Researcher: The target is an Actinomycetes phosphoserine phosphatase RsbU N-terminal domain-containing protein: MTAHADLLRDYRSAFLRHLSRHEESSLTAGYQLGRGALAAGQSLLEVVRVHHEVLVEVLVDGPADEVPEVARAASDFLTEVLASYDMARRG

The starting nanobody, numbered sequentially along its chain, is: QVQLQESGGGLVQAGGSLRLSCAASGNLSSFLLVGWYRQAPGKEREFVAGIYGSLPNYADSVKGRFTISRDNAKNTVYLQMNSLKPEDTAVYYCAAFSGSTRQYYWGQGTQVTVSS

Predicted structure:
Amino acid sequence: MTAHADLLRDYRSAFLRHLSRHEESSLTAGYQLGRGALAAGQSLLEVVRVHHEVLVEVLVDGPADEVPEVARAASDFLTEVLASYDMARRG
Amino acid sequence: QVQLQESGGGLVQAGGSLRLSCAASGNLSSFLLVGWYRQAPGKEREFVAGIYGSLPNYADSVKGRFTISRDNAKNTVYLQMNSLKPEDTAVYYCAAFSGSTRQYYWGQGTQVTVSS
Repeated sequence: MTAHADLLRDYRSAFLRHLSRHEESSLTAGYQLGRGALAAGQSLLEVVRVHHEVLVEVLVDGPADEVPEVARAASDFLTEVLASYDMARRG
Repeated sequence: QVQLQESGGGLVQAGGSLRLSCAASGNLSSFLLVGWYRQAPGKEREFVAGIYGSLPNYADSVKGRFTISRDNAKNTVYLQMNSLKPEDTAVYYCAAFSGSTRQYYWGQGTQVTVSS
């Protein structure tokens, strides 16, 4: 549906921008994406499913010797995206 | 350990097109990302377009107007800029990023000026 396609598009863009920025210390795009997705009522499971879809796309098309760096970056990025969901579920 | 050289910048009227090229001294396909940033006077350098493997990504302000592509045989990355607007005026920089060395490599920049 349109909501899934919009999330996928936005997630892909933010994740690829994260990979192209400097160090992992600046993860603002992931956090903002997660806040927006939560505010829009998108489920945590749909966000995680989108994450995995994008990760697969990146790993298939990227240089093989960059796989460890992509995996580390993906872990950091997903953690930031889910921060708002984690806070909300504690309530 | 890679040198990047941009070309194709210039002056163009609004609505026009330009094609930027970036030739590299090293194998571009070994980089995690190759792409383009731009910096207008008095503004911060901003992302324009990048390729991760074969996956293109674009800033919202250029989607539908700009197309990034790569020619591995020529070790060159291109930015096709269509429907240019005065706000596209900036110095455009080619960039390559290596995750394994955690280094960005930058070209010297090429000026693009879009007259109204």

Modeller: All structures and binding effects here are model predictions, and experiments might show something different.

Researcher: The nanobody's L32, in CDR1, rests against the target's E66. What does L32F do?

Modeller: Predicted affinity falls sharply, and the mutant has no reliable pose. A rigid aromatic ring may not fit where leucine does.

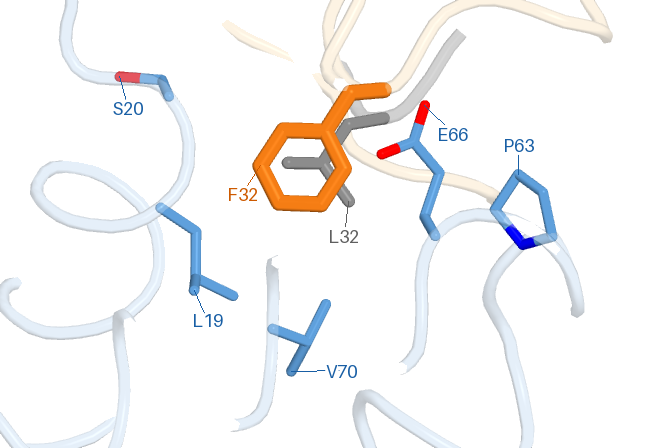
L32F near the target's L19, E66 and V70, with the old side chain gray, the new one orange and target residues blue. Each close-up shows one of several predicted models, with close polar atoms joined by dashes; a bond that most other predictions lack is treated as absent in the text.

Researcher: Next door, L33 only grazes the target's S20. What about L33W?

Modeller: It is predicted to bind worse, with no trustworthy placement. Tryptophan may be too broad to lie against that helix.

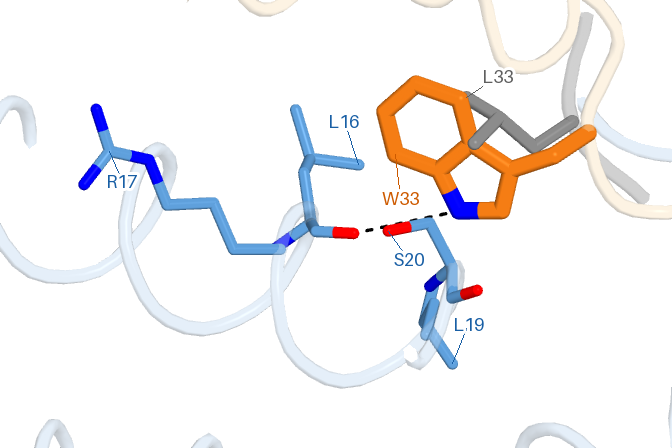
L33W with the target's L16, R17, L19 and S20.

Researcher: Take S29N with G99R. S29 brushes the target's P63, and G99 in CDR3 makes a backbone hydrogen bond to its E66.

Modeller: The pair comes out far behind in the prediction. The complex is uncertain, and neither substitution can be singled out.

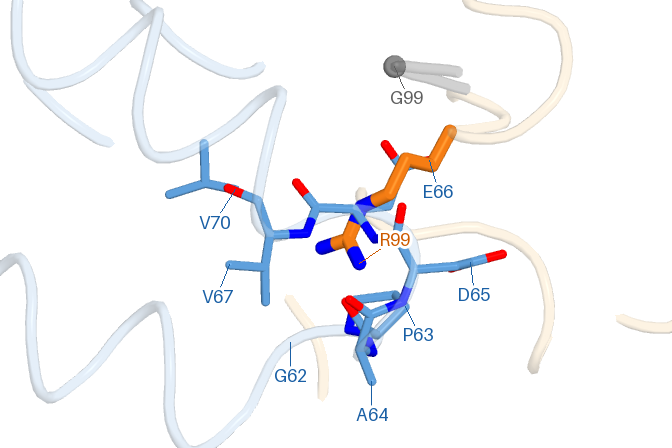
G99R laid onto the parent's pose, near the target's D65, E66 and V70.

Researcher: F97, in CDR3, lightly touches the target's L19 and R21. How does F97E fare?

Modeller: Predicted binding is much weaker, and no clear pose emerges. Despite the nearby arginine, this position may need a nonpolar side chain, perhaps to support the loop.

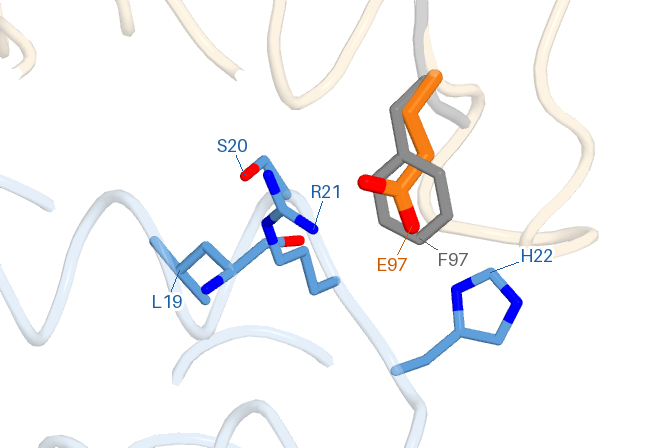
F97E with the target's L19, S20, R21 and H22.

Researcher: And L32N with Y104Q? L32 contacts the target's E66, while Y104 lies against its S20 and H22 and hydrogen-bonds to the S20 backbone.

Modeller: The predicted effect is strongly negative, with no dependable docking. Both substitutions give up nonpolar surface, so either could matter.

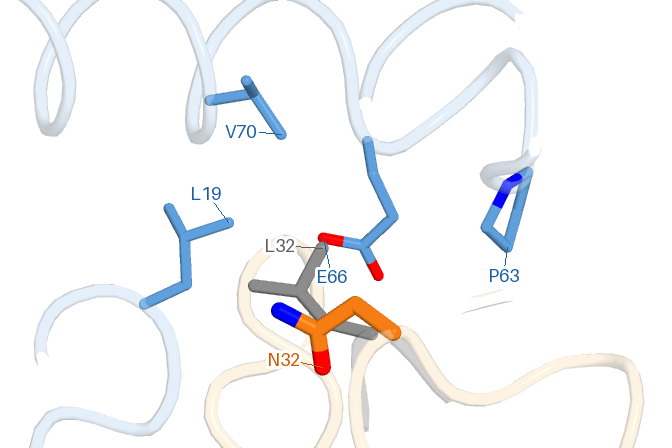
L32N with the target's L19, P63, E66 and V70.

Researcher: In CDR2, L55 sits against the target's L16, E57 and V58. What happens with L55D?

Modeller: It is predicted to bind far more weakly, and its placement is doubtful. Aspartate probably loses the hydrophobic packing and brings negative charge close to the target's E57 and D61.

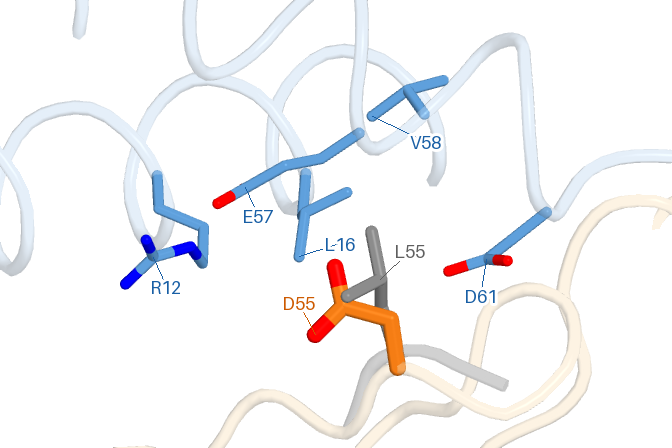
L55D laid onto the parent's pose, near the target's L16, E57, V58 and D61.

Researcher: Consider Y52W plus F97L. Y52 leans on the target's L16 and L19, and F97 skims its L19 and R21.

Modeller: This mutant comes out behind in the prediction, without a convincing pose. Tryptophan could crowd the helix, but this pair alone cannot establish that.

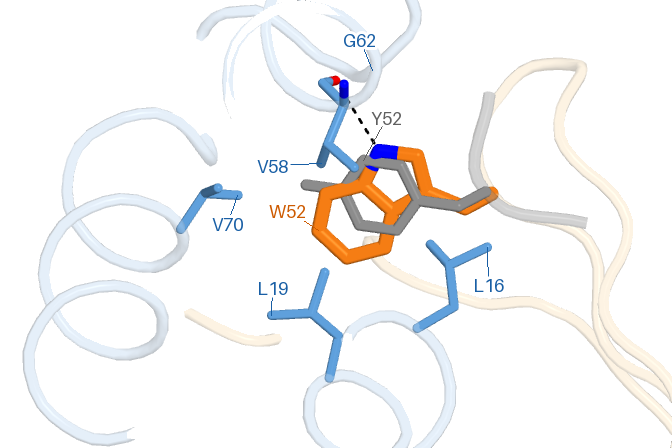
Y52W with the target's L16, L19 and V58.

Researcher: What about L32K with G53F? L32 meets the target's E66, and G53 just reaches its D61 and G62.

Modeller: Predicted affinity falls a long way, and the pose is unresolved. Burying a charge or replacing glycine with a ring could each be costly. The starting design remains the parent.

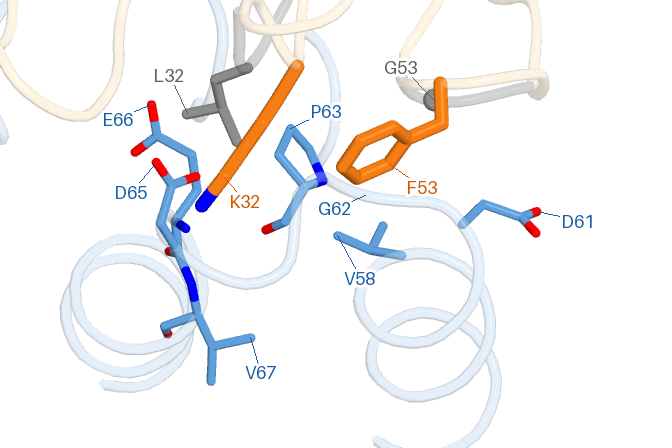
L32K and G53F laid onto the parent's pose, near the target's D61, G62, P63 and E66.

Researcher: S98, in CDR3, has only a glancing contact with the target's E66. How does S98R do?

Modeller: It is predicted to bind better and becomes the parent. R98 still only grazes E66, while the nanobody's Y52 gains packing and a hydrogen bond with the target's S20. Positive charge may suit the acidic neighbourhood, though arginine's own contacts don't explain the gain.

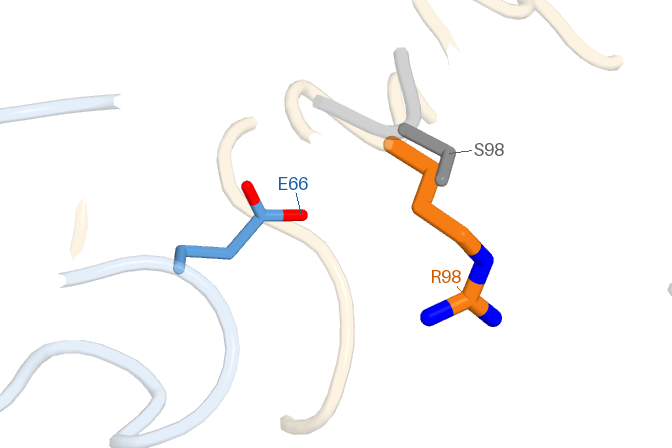
S98R with the target's E66.

Researcher: The nanobody's Y58 hydrogen-bonds through its backbone to the target's R17. Does Y58F matter?

Modeller: Predicted binding is about the same, so the parent stays. F58 keeps that bond, which does not involve the hydroxyl.

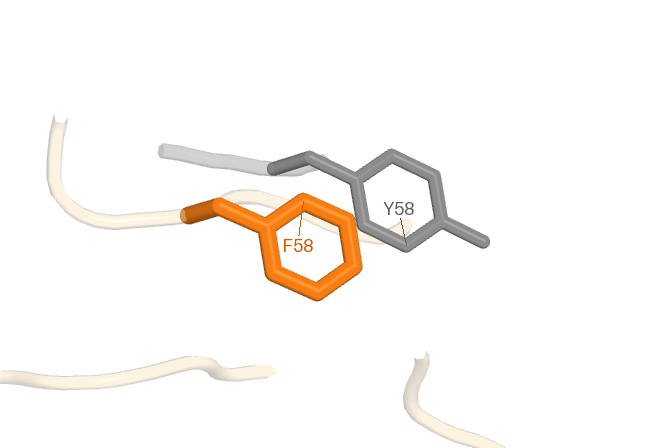
Y58F, with no target residue close enough to be drawn.

Researcher: In this parent, F97 rests on the target's S20. What does F97L do alone?

Modeller: The predicted effect is neutral, and it is not kept. Leucine makes the same contact, so a nonpolar side chain seems sufficient. That points to Y52W as the trouble in the earlier pair, although the parent differed.

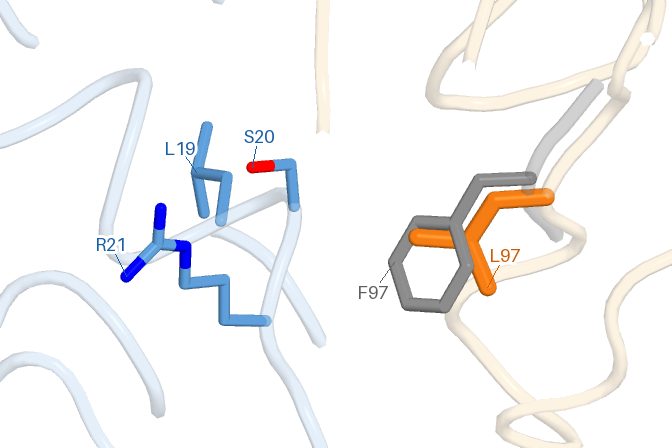
F97L with the target's L19, S20 and R21.

Researcher: Now F31Q with P56F. The nanobody's F31 and P56 make faint contact with the target's P63 and L16, respectively.

Modeller: Together they are predicted to bind much worse, with no credible pose. Such light contacts don't explain it; altered loop shape might.

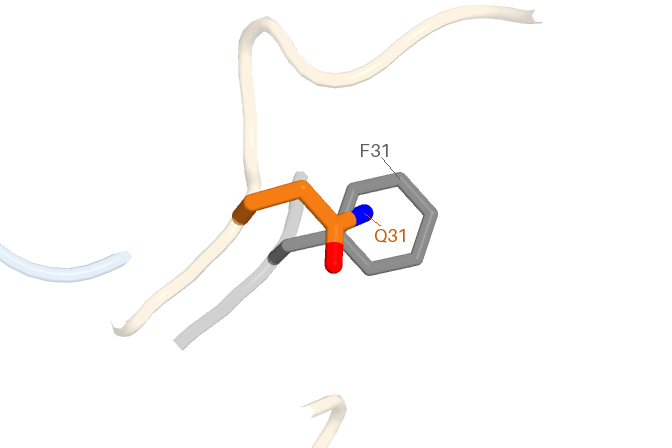
F31Q, with no target residue close enough to be drawn.

Researcher: G99 offers the target's E66 a backbone hydrogen bond. What about G99L?

Modeller: Predicted affinity rises, making this the new parent. L99 keeps the bond and packs against the target's R21, E69 and V70, probably covering surface that glycine left bare. The nanobody's R98 gains salt bridges to D65 and E66, and its F97 meets R21, while its L32 loses contact with E66.

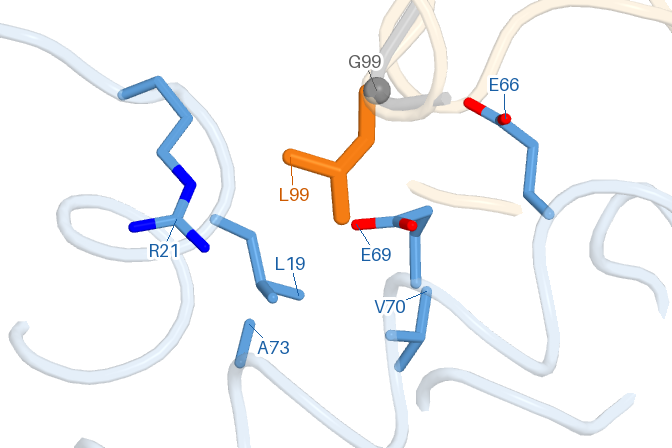
G99L with the target's R21, E66, E69 and V70.

Researcher: And L55Q with L99V? L55 now touches the target's R12 and L16, and L99 has the contacts you just described.

Modeller: The mutant comes out well behind in the prediction and cannot be placed reliably. Glutamine is polar and valine has less reach, so either hydrophobic contact could suffer.

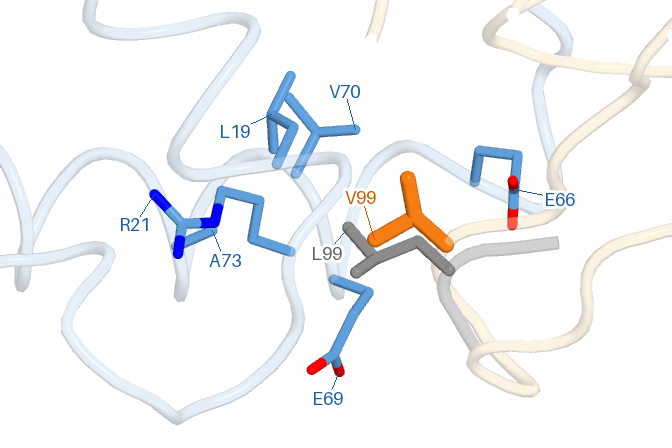
L99V with the target's R21, E66, E69 and V70.

Researcher: N57, in CDR2, lies against the target's L16. How does N57D fare?

Modeller: Predicted affinity holds about level, so the parent stands. D57 keeps that contact, adding a hydrogen bond to the target's S13 and a salt bridge to its R17. Losses elsewhere may offset this: the nanobody's Y37, F97 and R98 lose interactions with the target's H22, R21 and E66, respectively.

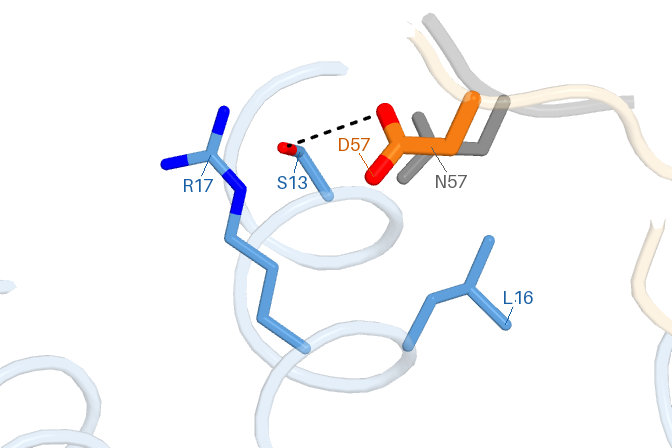
N57D with the target's S13, L16 and R17.

Researcher: Take L33M with P56T. L33 grazes the target's S20, and P56 has no consistent contact.

Modeller: The pair is predicted to bind more tightly, and both are carried forward. M33 settles against S20, and T56 brushes the target's L16. The nanobody's F47 regains packing on R17 and its N57 hydrogen-bonds to S13, though its F97 and L99 leave R21 and its R98 loses the E66 salt bridge. Flexible methionine may fit where tryptophan seemingly could not, or threonine may relax CDR2; the credit cannot be divided.

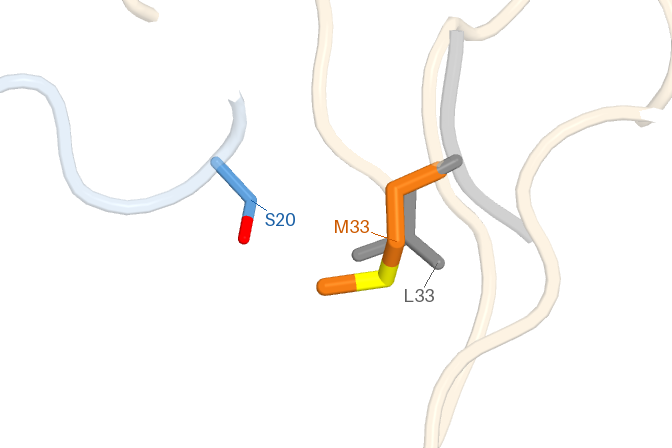
L33M with the target's S20.

Researcher: What about S30K with Y52M? S30 skims the target's P63, while Y52 packs against its L16 and S20, hydrogen-bonding to S20 and the L16 backbone.

Modeller: Predicted binding is essentially unchanged, and neither is kept. K30 still skims P63. M52 lacks the hydrogen bonds but contacts the target's L16, L19 and V58. The nanobody's S54 swaps its bond to D61 for bonds to the E57 and V60 backbone, while its L32 leaves L19 and its F47 leaves R17. The gains and losses may cancel.

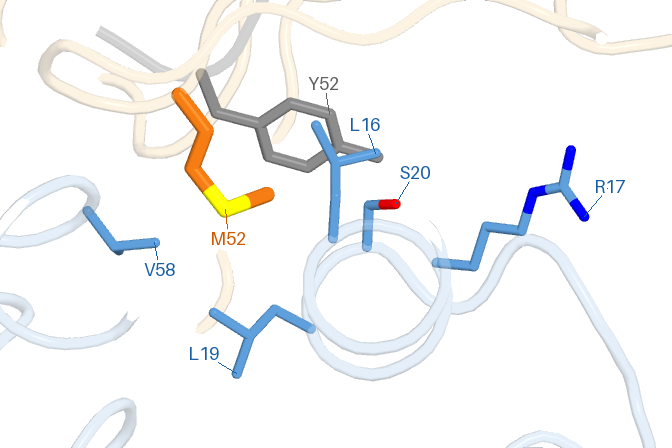
Y52M with the target's L16, L19, S20 and V58.

Researcher: Which design is best overall?

Modeller: The one carrying L33M, P56T, S98R and G99L, which has a confident modelled interface and is predicted to bind far better than the start: QVQLQESGGGLVQAGGSLRLSCAASGNLSSFLMVGWYRQAPGKEREFVAGIYGSLTNYADSVKGRFTISRDNAKNTVYLQMNSLKPEDTAVYYCAAFRLSTRQYYWGQGTQVTVSS

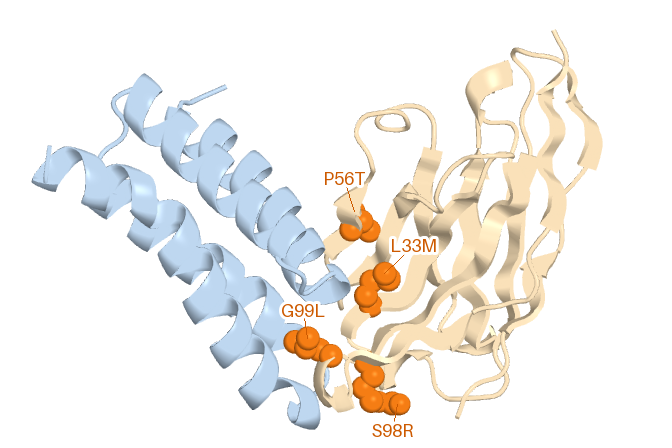
The final complex, with the target pale blue, the nanobody pale orange and side chains that differ from the start as orange spheres.

Researcher: So what does this target want from a binder?

Modeller: The predictions favor flexible, medium-sized nonpolar side chains against its helices. On the nanobody, that means leucine at 32 against the target's L19, E66 and V70, at 55 against R12, L16, E57 and V58, and at 99 against E69 and V70. Phenylalanine or leucine suits 97, and methionine at 33 is favored alongside threonine at 56.

Around these, the nanobody's Y52 and Y104 hydrogen-bond to the target's S20, its N57 to S13, its S54 to D61, and the backbone at 99 and 100 to E66. Position 52 also appears to accept methionine, and 57 aspartate. Arginine is favored at 98, near the acidic D65 and E66, and the nanobody's R102 pairs with E69.

The predictions disfavor acidic residues at 55 and 97, phenylalanine at 32, and tryptophan at 33 and probably 52. Polar replacements at 32 also look risky, though they appear only in pairs.